# Mutating a nanobody against ribosomal protein L34e

An asparagine on a helix of 50S ribosomal protein L34e, from a Syntrophomonadaceae bacterium, sat cradled by a nanobody's first binding loop, CDR1. A script mutated that nanobody, building each variant on the best version so far, the working design. Every complex here was modeled, and every binding outcome was predicted from those models rather than measured.

Target sequence, possibly one domain of the protein: MKPKKKVSPKRNEIIRRMGNAIREGNAMLDRYAVRLKEGTRCGVCSREGRTMVRLAYNDGQEAYLGKTCARYVLDYANSDAIS

Starting nanobody: QVQLQESGGGLEQPGGSLRLSCATSGVRFHTAIWGWYRQAPGKQRELVATFRNPGNTNYADFVEGRFTISRDNAKNTVYLQMNGLRPEDTAVYYCHAEEPDIFEGTSKNYWGQGTQVTVSS

Predicted complex (target, then binder):
Amino acid sequence: MKPKKKVSPKRNEIIRRMGNAIREGNAMLDRYAVRLKEGTRCGVCSREGRTMVRLAYNDGQEAYLGKTCARYVLDYANSDAIS
Amino acid sequence: QVQLQESGGGLEQPGGSLRLSCATSGVRFHTAIWGWYRQAPGKQRELVATFRNPGNTNYADFVEGRFTISRDNAKNTVYLQMNGLRPEDTAVYYCHAEEPDIFEGTSKNYWGQGTQVTVSS
Repeated sequence: MKPKKKVSPKRNEIIRRMGNAIREGNAMLDRYAVRLKEGTRCGVCSREGRTMVRLAYNDGQEAYLGKTCARYVLDYANSDAIS
Repeated sequence: QVQLQESGGGLEQPGGSLRLSCATSGVRFHTAIWGWYRQAPGKQRELVATFRNPGNTNYADFVEGRFTISRDNAKNTVYLQMNGLRPEDTAVYYCHAEEPDIFEGTSKNYWGQGTQVTVSS
């Protein structure tokens, strides 16, 4: 069994900011990923892809996240509620 | 193990108020979609209110502005404030959580055991 990859300090900081925004009610992730018409860079890891989850901020800003990065953000946002 | 426990039901007079609580554990509280449903004897369960975040709430037409859904993030608790109670509000009220799964593209649904609200005629 291979160990999970560690997330870099820079990516961890981005994940924390996004997760805290969700916790505070200042942002919301869409329910599911969608297939975008154009390649879009993930707001956490900058990898380009078309299957993305949208993170919408109350001020109208948006970020798009690949599924794995979206899961990291969700896990962080809910870390005090699950464990 | 997900647990949703409703409380705050009881007997009230027409025009009165009740606050229902749903204490939660084991669920992704901050990203779940919360709801209150009710079921009167001989009727099907019906939606009362949903909450996704402070700016994204929905209410059934029969609520007519009398009920408010909210959550307390510090207590992992969802509320239904019920004002202007009427005899037709008599029902068992259920807390509901929808927990989306990004990888599966589906949702898990969790229900509480219900709390009885009775409004005398």

Numbering runs sequentially along each chain, with no antibody scheme. The target's asparagine was N78, and binder residues R28 through T31 gathered around it. In CDR2, binder R52 met the target strand at M28 and L29, while CDR3 reached from target R31 and Y32 to the helix bearing K67.

## S107W

The S107W variant was predicted to leave the nanobody less able to bind. In CDR3, serine had hydrogen bonded to target Y32, whereas tryptophan rested against it. Contacts shifted elsewhere too, with binder H30 trading a hydrogen bond to target D80 for one to R23. The added bulk may not have repaid the lost polar contact.

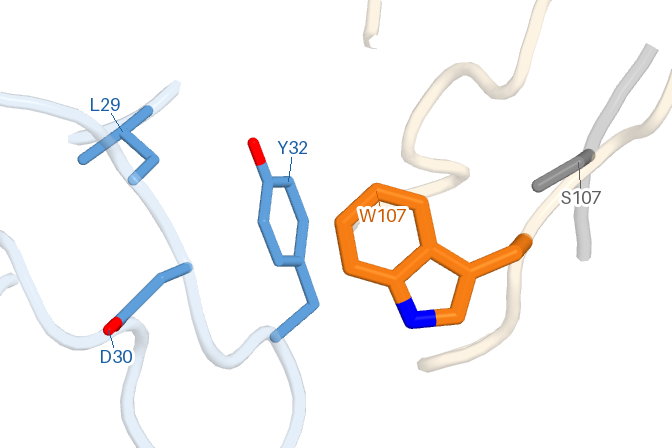
S107W near target L29, D30 and Y32, with the old side chain gray, the new one orange and target residues blue. The close-ups each come from a single predicted structure, whose polar contacts are dashed; the text goes by what most predictions agree on, which may be fewer bonds.

## F103I

Introduced into CDR3, F103I was a predicted setback for binding. Phenylalanine had lain against target K67 and R71. Isoleucine kept K67 and added a backbone hydrogen bond to it, but lost R71. A broad ring probably covered those long side chains better.

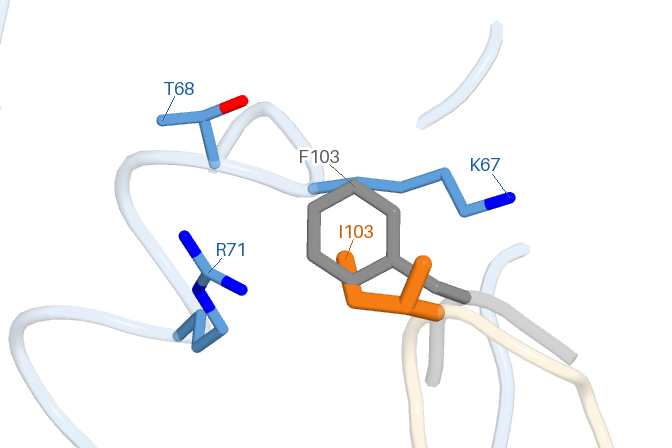
F103I beside target K67, T68 and R71.

## T31W

With T31W, computed affinity dropped sharply. This CDR1 threonine had touched target L74 and hydrogen bonded to N78, roles that suit its methyl and hydroxyl groups. The variant could not be placed reliably on the target, perhaps because tryptophan crowded the spot.

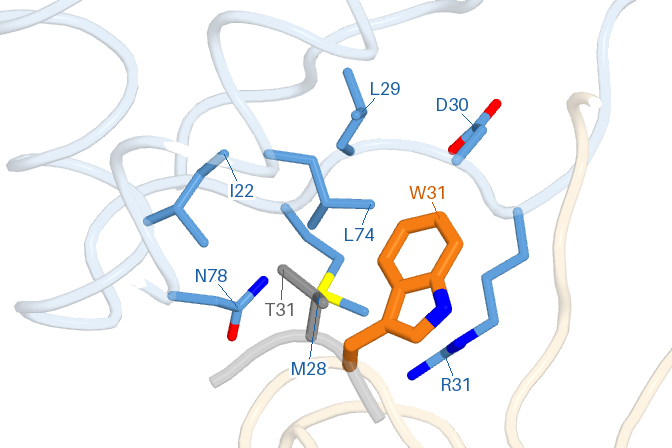
T31W among target I22, M28, L74 and N78.

## R28T and S107R

For R28T with S107R, the model expected binding to fall steeply. Binder R28 had formed a salt bridge with target D75 and leaned on N78 and I82, while binder S107 had bonded to target Y32. No dependable complex emerged. Threonine cannot make a salt bridge, but neither mutation's share of the loss was isolated.

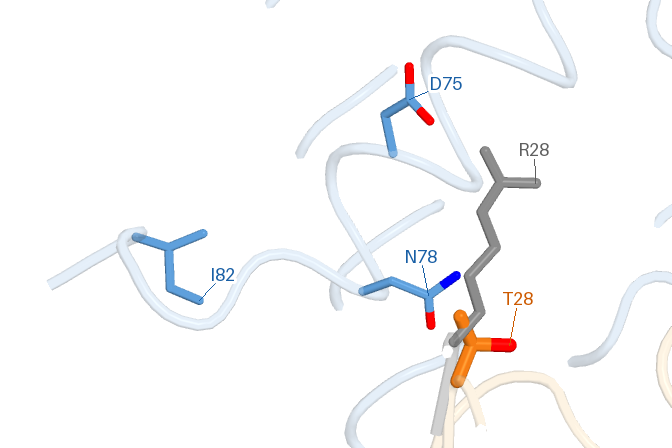
R28T with target D75, N78 and I82.

## G26A

CDR1 was changed by G26A, and severe impairment of predicted binding followed. Glycine had only grazed target A81, and the variant's placement was uncertain, so contacts did not explain the result. The loop may have needed a backbone shape that glycine adopts more easily.

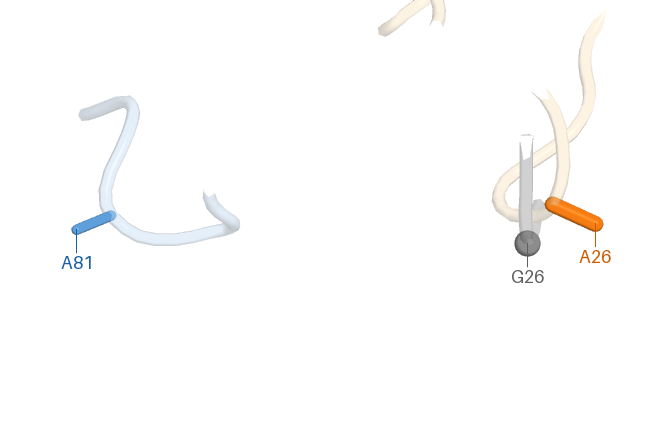
G26A next to target A81.

## R52L

Were R52L adopted, the model predicted, the target would be held more weakly. This CDR2 arginine had rested on target M28 and hydrogen bonded to the backbone of L29, despite the like charge of target R31 nearby. Leucine gave no trustworthy arrangement. Losing the hydrogen bond plausibly outweighed any relief from repulsion.

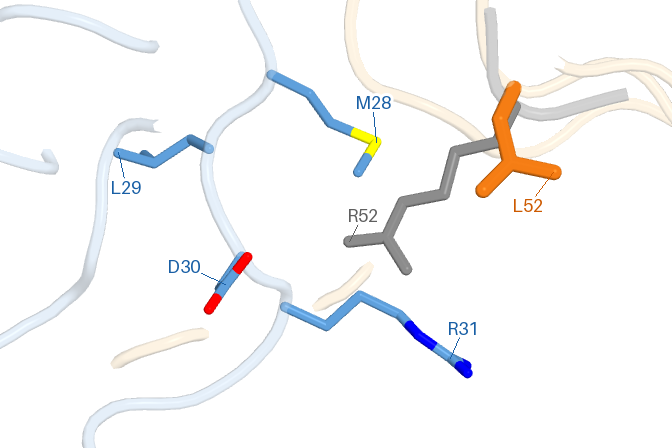
R52L alongside target M28, L29, D30 and R31.

## R52W

The R52W variant was also predicted to bind less well, and its position on the target stayed unresolved. Tryptophan offers a wide surface and a hydrogen bond donor, but its rigid ring may have been unable to cover target M28 and reach the L29 backbone as arginine had.

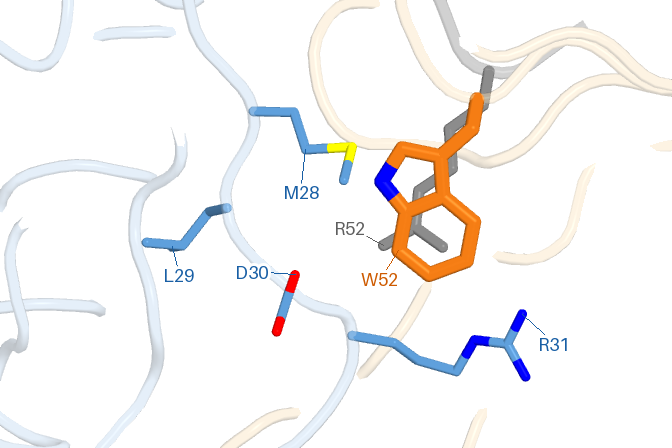
R52W facing target M28, L29, D30 and R31.

## H30D and F103E

Introduced together, H30D and F103E were a major setback for predicted binding. Binder H30 had nestled against target R23 and N78 and hydrogen bonded to D80, while binder F103 had covered target K67 and R71. The model found no convincing fit. Acids can look attractive near basic residues, but the lost rings or repulsion from target D80 could each have hurt.

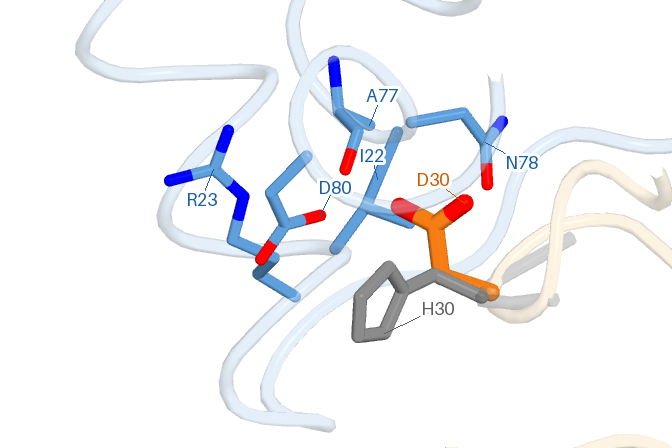
H30D, with the variant laid onto the earlier design's pose, near target R23, N78 and D80.

## F29D

For F29D, computed affinity was far down, with no reliable binding geometry. This CDR1 residue had bonded to target N78 through its backbone, which aspartate also has, so that contact did not explain the loss. The ring possibly supported the loop from within.

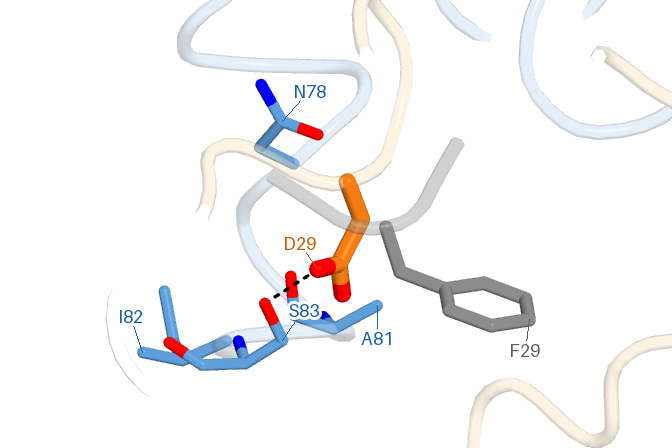
F29D near target N78, A81, I82 and S83.

## P100D and G105V

For the CDR3 pair P100D and G105V, the model expected binding to fall. Aspartate kept proline's contact with target R31, and valine, like glycine, only skimmed target Y32. Elsewhere, binder R28 lost its salt bridge to target D75, and binder I102 left target K67 and L74. Those losses may have outweighed new CDR1 contacts with target A81 and L74, though neither mutation could be singled out.

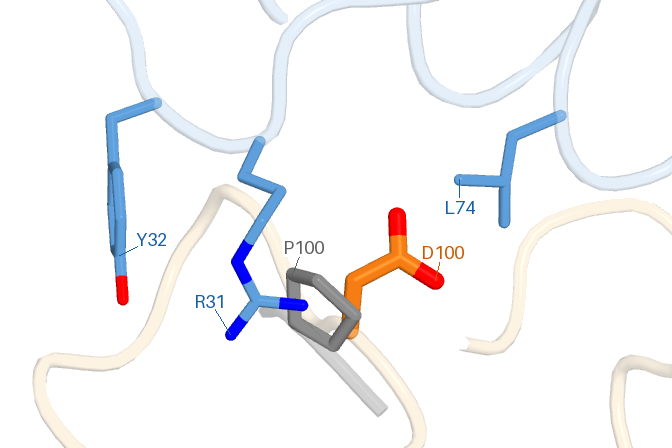
P100D with target R31, Y32 and L74.

## H30L

The nanobody was changed by H30L, and its predicted binding was badly impaired. The variant could not be positioned with confidence. Histidine had sat among target R23, N78 and D80, polar surroundings that probably suited a ring capable of hydrogen bonding better than a branched hydrocarbon.

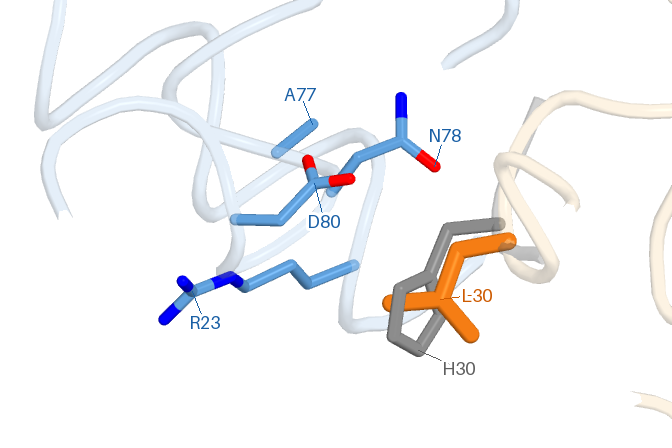
H30L among target R23, A77, N78 and D80.

## T31D

With T31D in place, the target was expected to be held far more weakly, and no clear complex formed in the model. Aspartate is close to threonine in size, but would bring a charge beside the hydrophobic target L74. Together with T31W, this suggested a position that favored something both small and neutral.

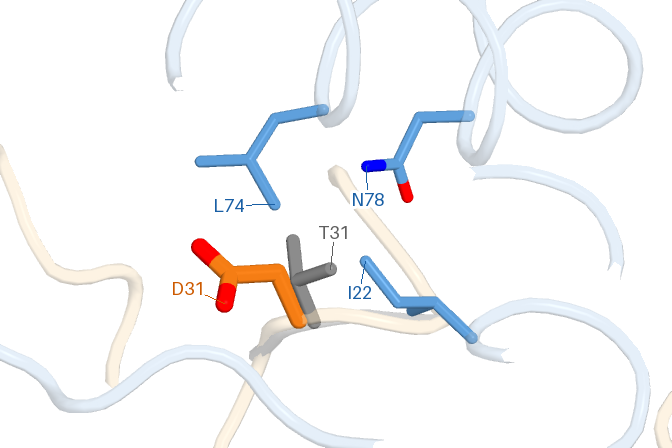
T31D beside target I22, L74 and N78.

## I33R

The I33R variant was predicted to be a poorer binder. This CDR1 isoleucine had lain against target R31. Arginine would set one positive charge beside another, a likely penalty, although the modeled complex was too uncertain to show it.

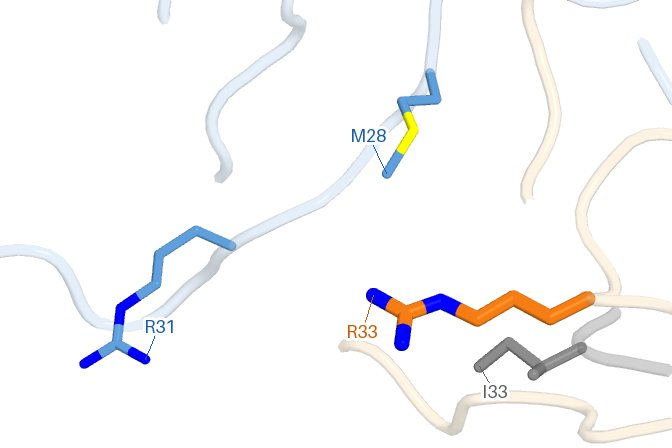
I33R near target M28 and R31.

## D101F

Placed in CDR3, D101F set predicted binding back. Aspartate had made only glancing contact with target Y32, and the variant had no well-defined placement. The contacts offered no explanation, though the aspartate may have helped shape its loop.

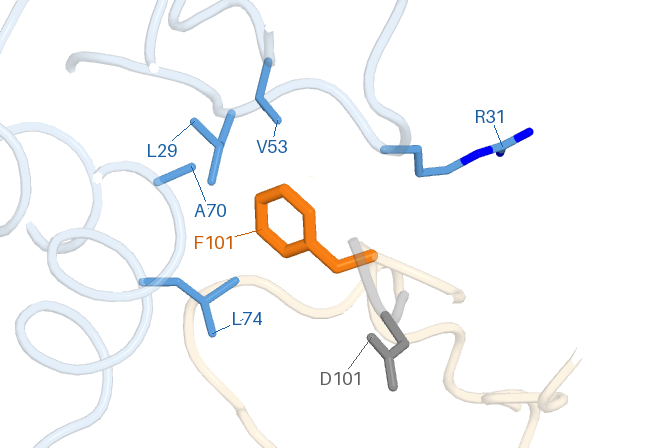
D101F with target L29, R31, V53, A70 and L74.

## R52Y

Computed affinity went down with R52Y, and the binding geometry was again in doubt. Tyrosine, like leucine and tryptophan, removed the like charge near target R31 without benefit. Arginine's long, flexible reach to the backbone of target L29 seemed to matter more.

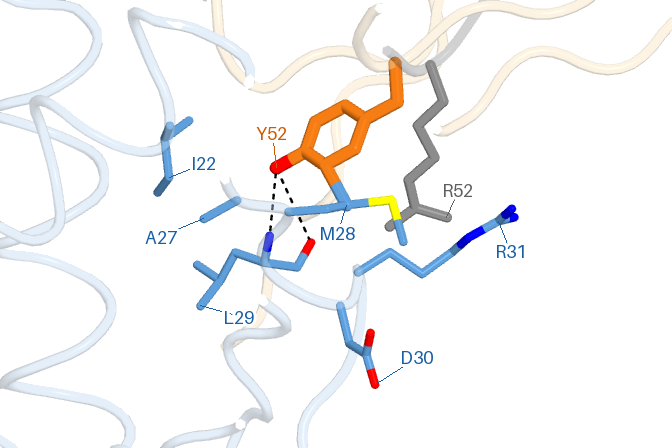
R52Y alongside target M28, L29, D30 and R31.

## G105L

For G105L, the model expected binding to rise greatly. Glycine had hardly reached target Y32, but leucine settled against it. Nearby in CDR3, binder I102 gained contact with target Y32 and A33, including a backbone-to-backbone hydrogen bond with A33. It let go of target K67, and binder F103 left target R71.

Leucine apparently supplied enough hydrophobic reach to engage the tyrosine and reseat the loop. The shorter valine had not, although it was only tried alongside P100D. The G105L variant became the working design.

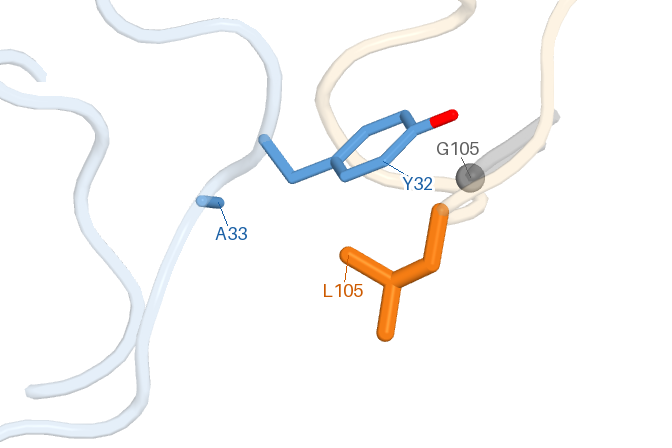
G105L beside target Y32 and A33.

## H30Q and T106K

The working design was changed by H30Q and T106K, and a large predicted loss of binding followed. Binder H30 had still rested on target R23 and N78, while binder T106 in CDR3 had merely brushed target Y32. No credible arrangement was found. Losing the ring at position 30 fitted earlier results, but the new lysine could also have been responsible.

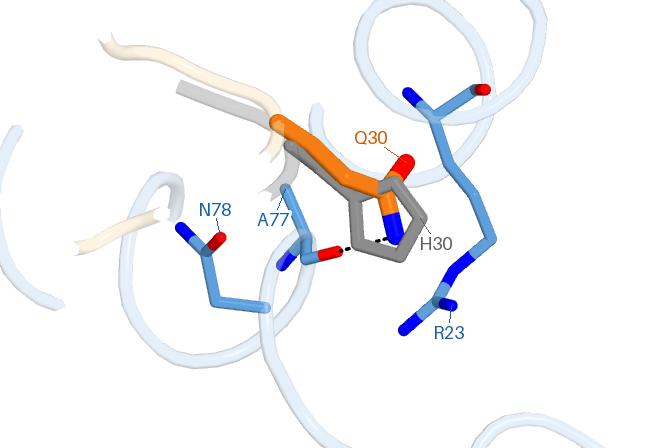
H30Q near target R23, A77 and N78.

## H30Y and N53S

With H30Y and N53S, the target was expected to be held more tightly. Tyrosine preserved histidine's packing against target R23 and N78 and the backbone hydrogen bond to N78, and it added a hydrogen bond to R23. In CDR2, asparagine had lightly touched target G25, A27, M28 and N58, whereas serine grazed only M28.

A polar ring plausibly suited position 30, but neither mutation was tested alone. Both joined G105L in the working design.

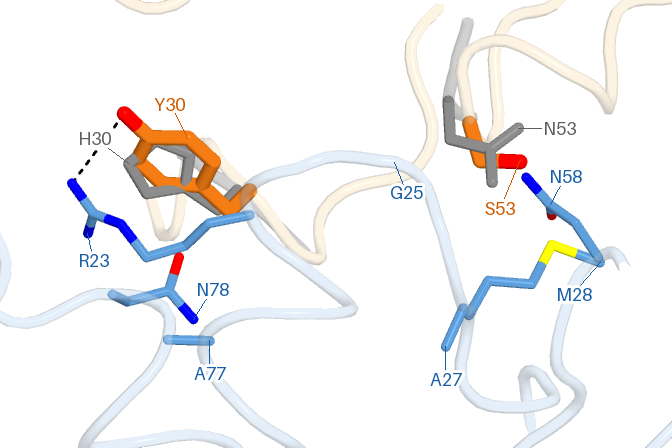
H30Y and N53S with target R23, G25, M28 and N78.

## L105Y

The L105Y variant was predicted to leave the nanobody better able to bind. Leucine had pressed against target Y32, and tyrosine covered both Y32 and A33. Its larger, flatter surface probably matched this target loop more fully. Tyrosine replaced leucine in the working design.

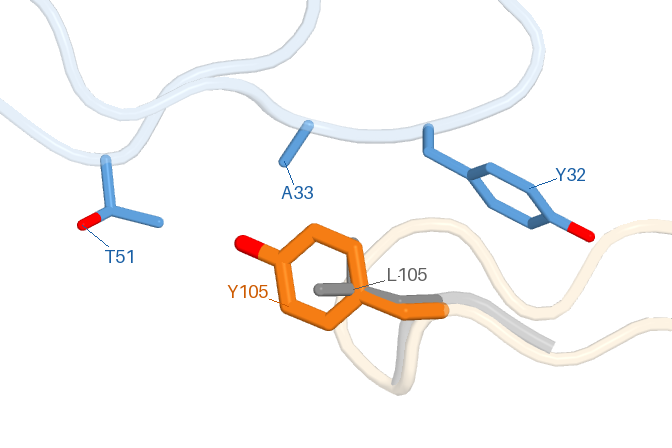
L105Y near target Y32, A33 and T51.

## The final design: H30Y, N53S and G105Y

The best design overall carried H30Y, N53S and G105Y, and was predicted to bind far better than the starting nanobody.

Final sequence: QVQLQESGGGLEQPGGSLRLSCATSGVRFYTAIWGWYRQAPGKQRELVATFRSPGNTNYADFVEGRFTISRDNAKNTVYLQMNGLRPEDTAVYYCHAEEPDIFEYTSKNYWGQGTQVTVSS

Its interface was modeled with confidence. Binder F103 now lay in a patch formed by target A33, T51, M52, V53, G66, K67 and A70, and binder E104 made a salt bridge with target K67. Binder S53 and N56 rested on target M28. Binder Y30 still lay against target R23, but their hydrogen bond was absent, so that bond may have been incidental.

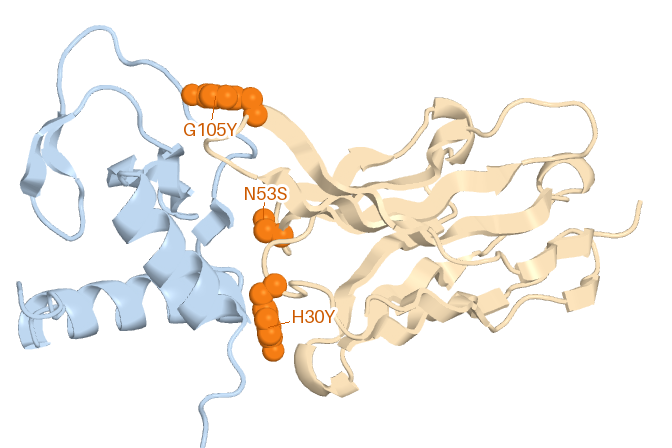
The whole final complex, with the target pale blue, the binder pale orange and side chains that differ from the start as orange spheres.

## What this target wanted from a binder

Around target Y32 and A33, the predictions favored a substantial hydrophobic or aromatic side chain at binder position 105, with tyrosine ahead of leucine and leucine far ahead of glycine. Hydrophobic I102 and aromatic F103 carried the neighboring CDR3 surface. Small, polar S107 bonded to target Y32, and binder E98 and E104 paired with target R31 and K67.

Around target N78, they favored a largely conserved CDR1: glycine at 26, phenylalanine at 29, a polar ring at 30 and a small, neutral threonine at 31, with binder R28 supplying a salt bridge to target D75. In CDR2, arginine at 52 outperformed every replacement tried, despite the positive charge nearby.

The predictions argued against acids at binder positions 29 and 31, bulk at 31 and 107, leucine at 30, arginine at 33 and phenylalanine at 101. A light contact was no guarantee of room to build: binder G26 and G105 both scarcely met the target, yet adding a methyl group at 26 sharply lowered predicted binding, while a full ring was welcome at 105.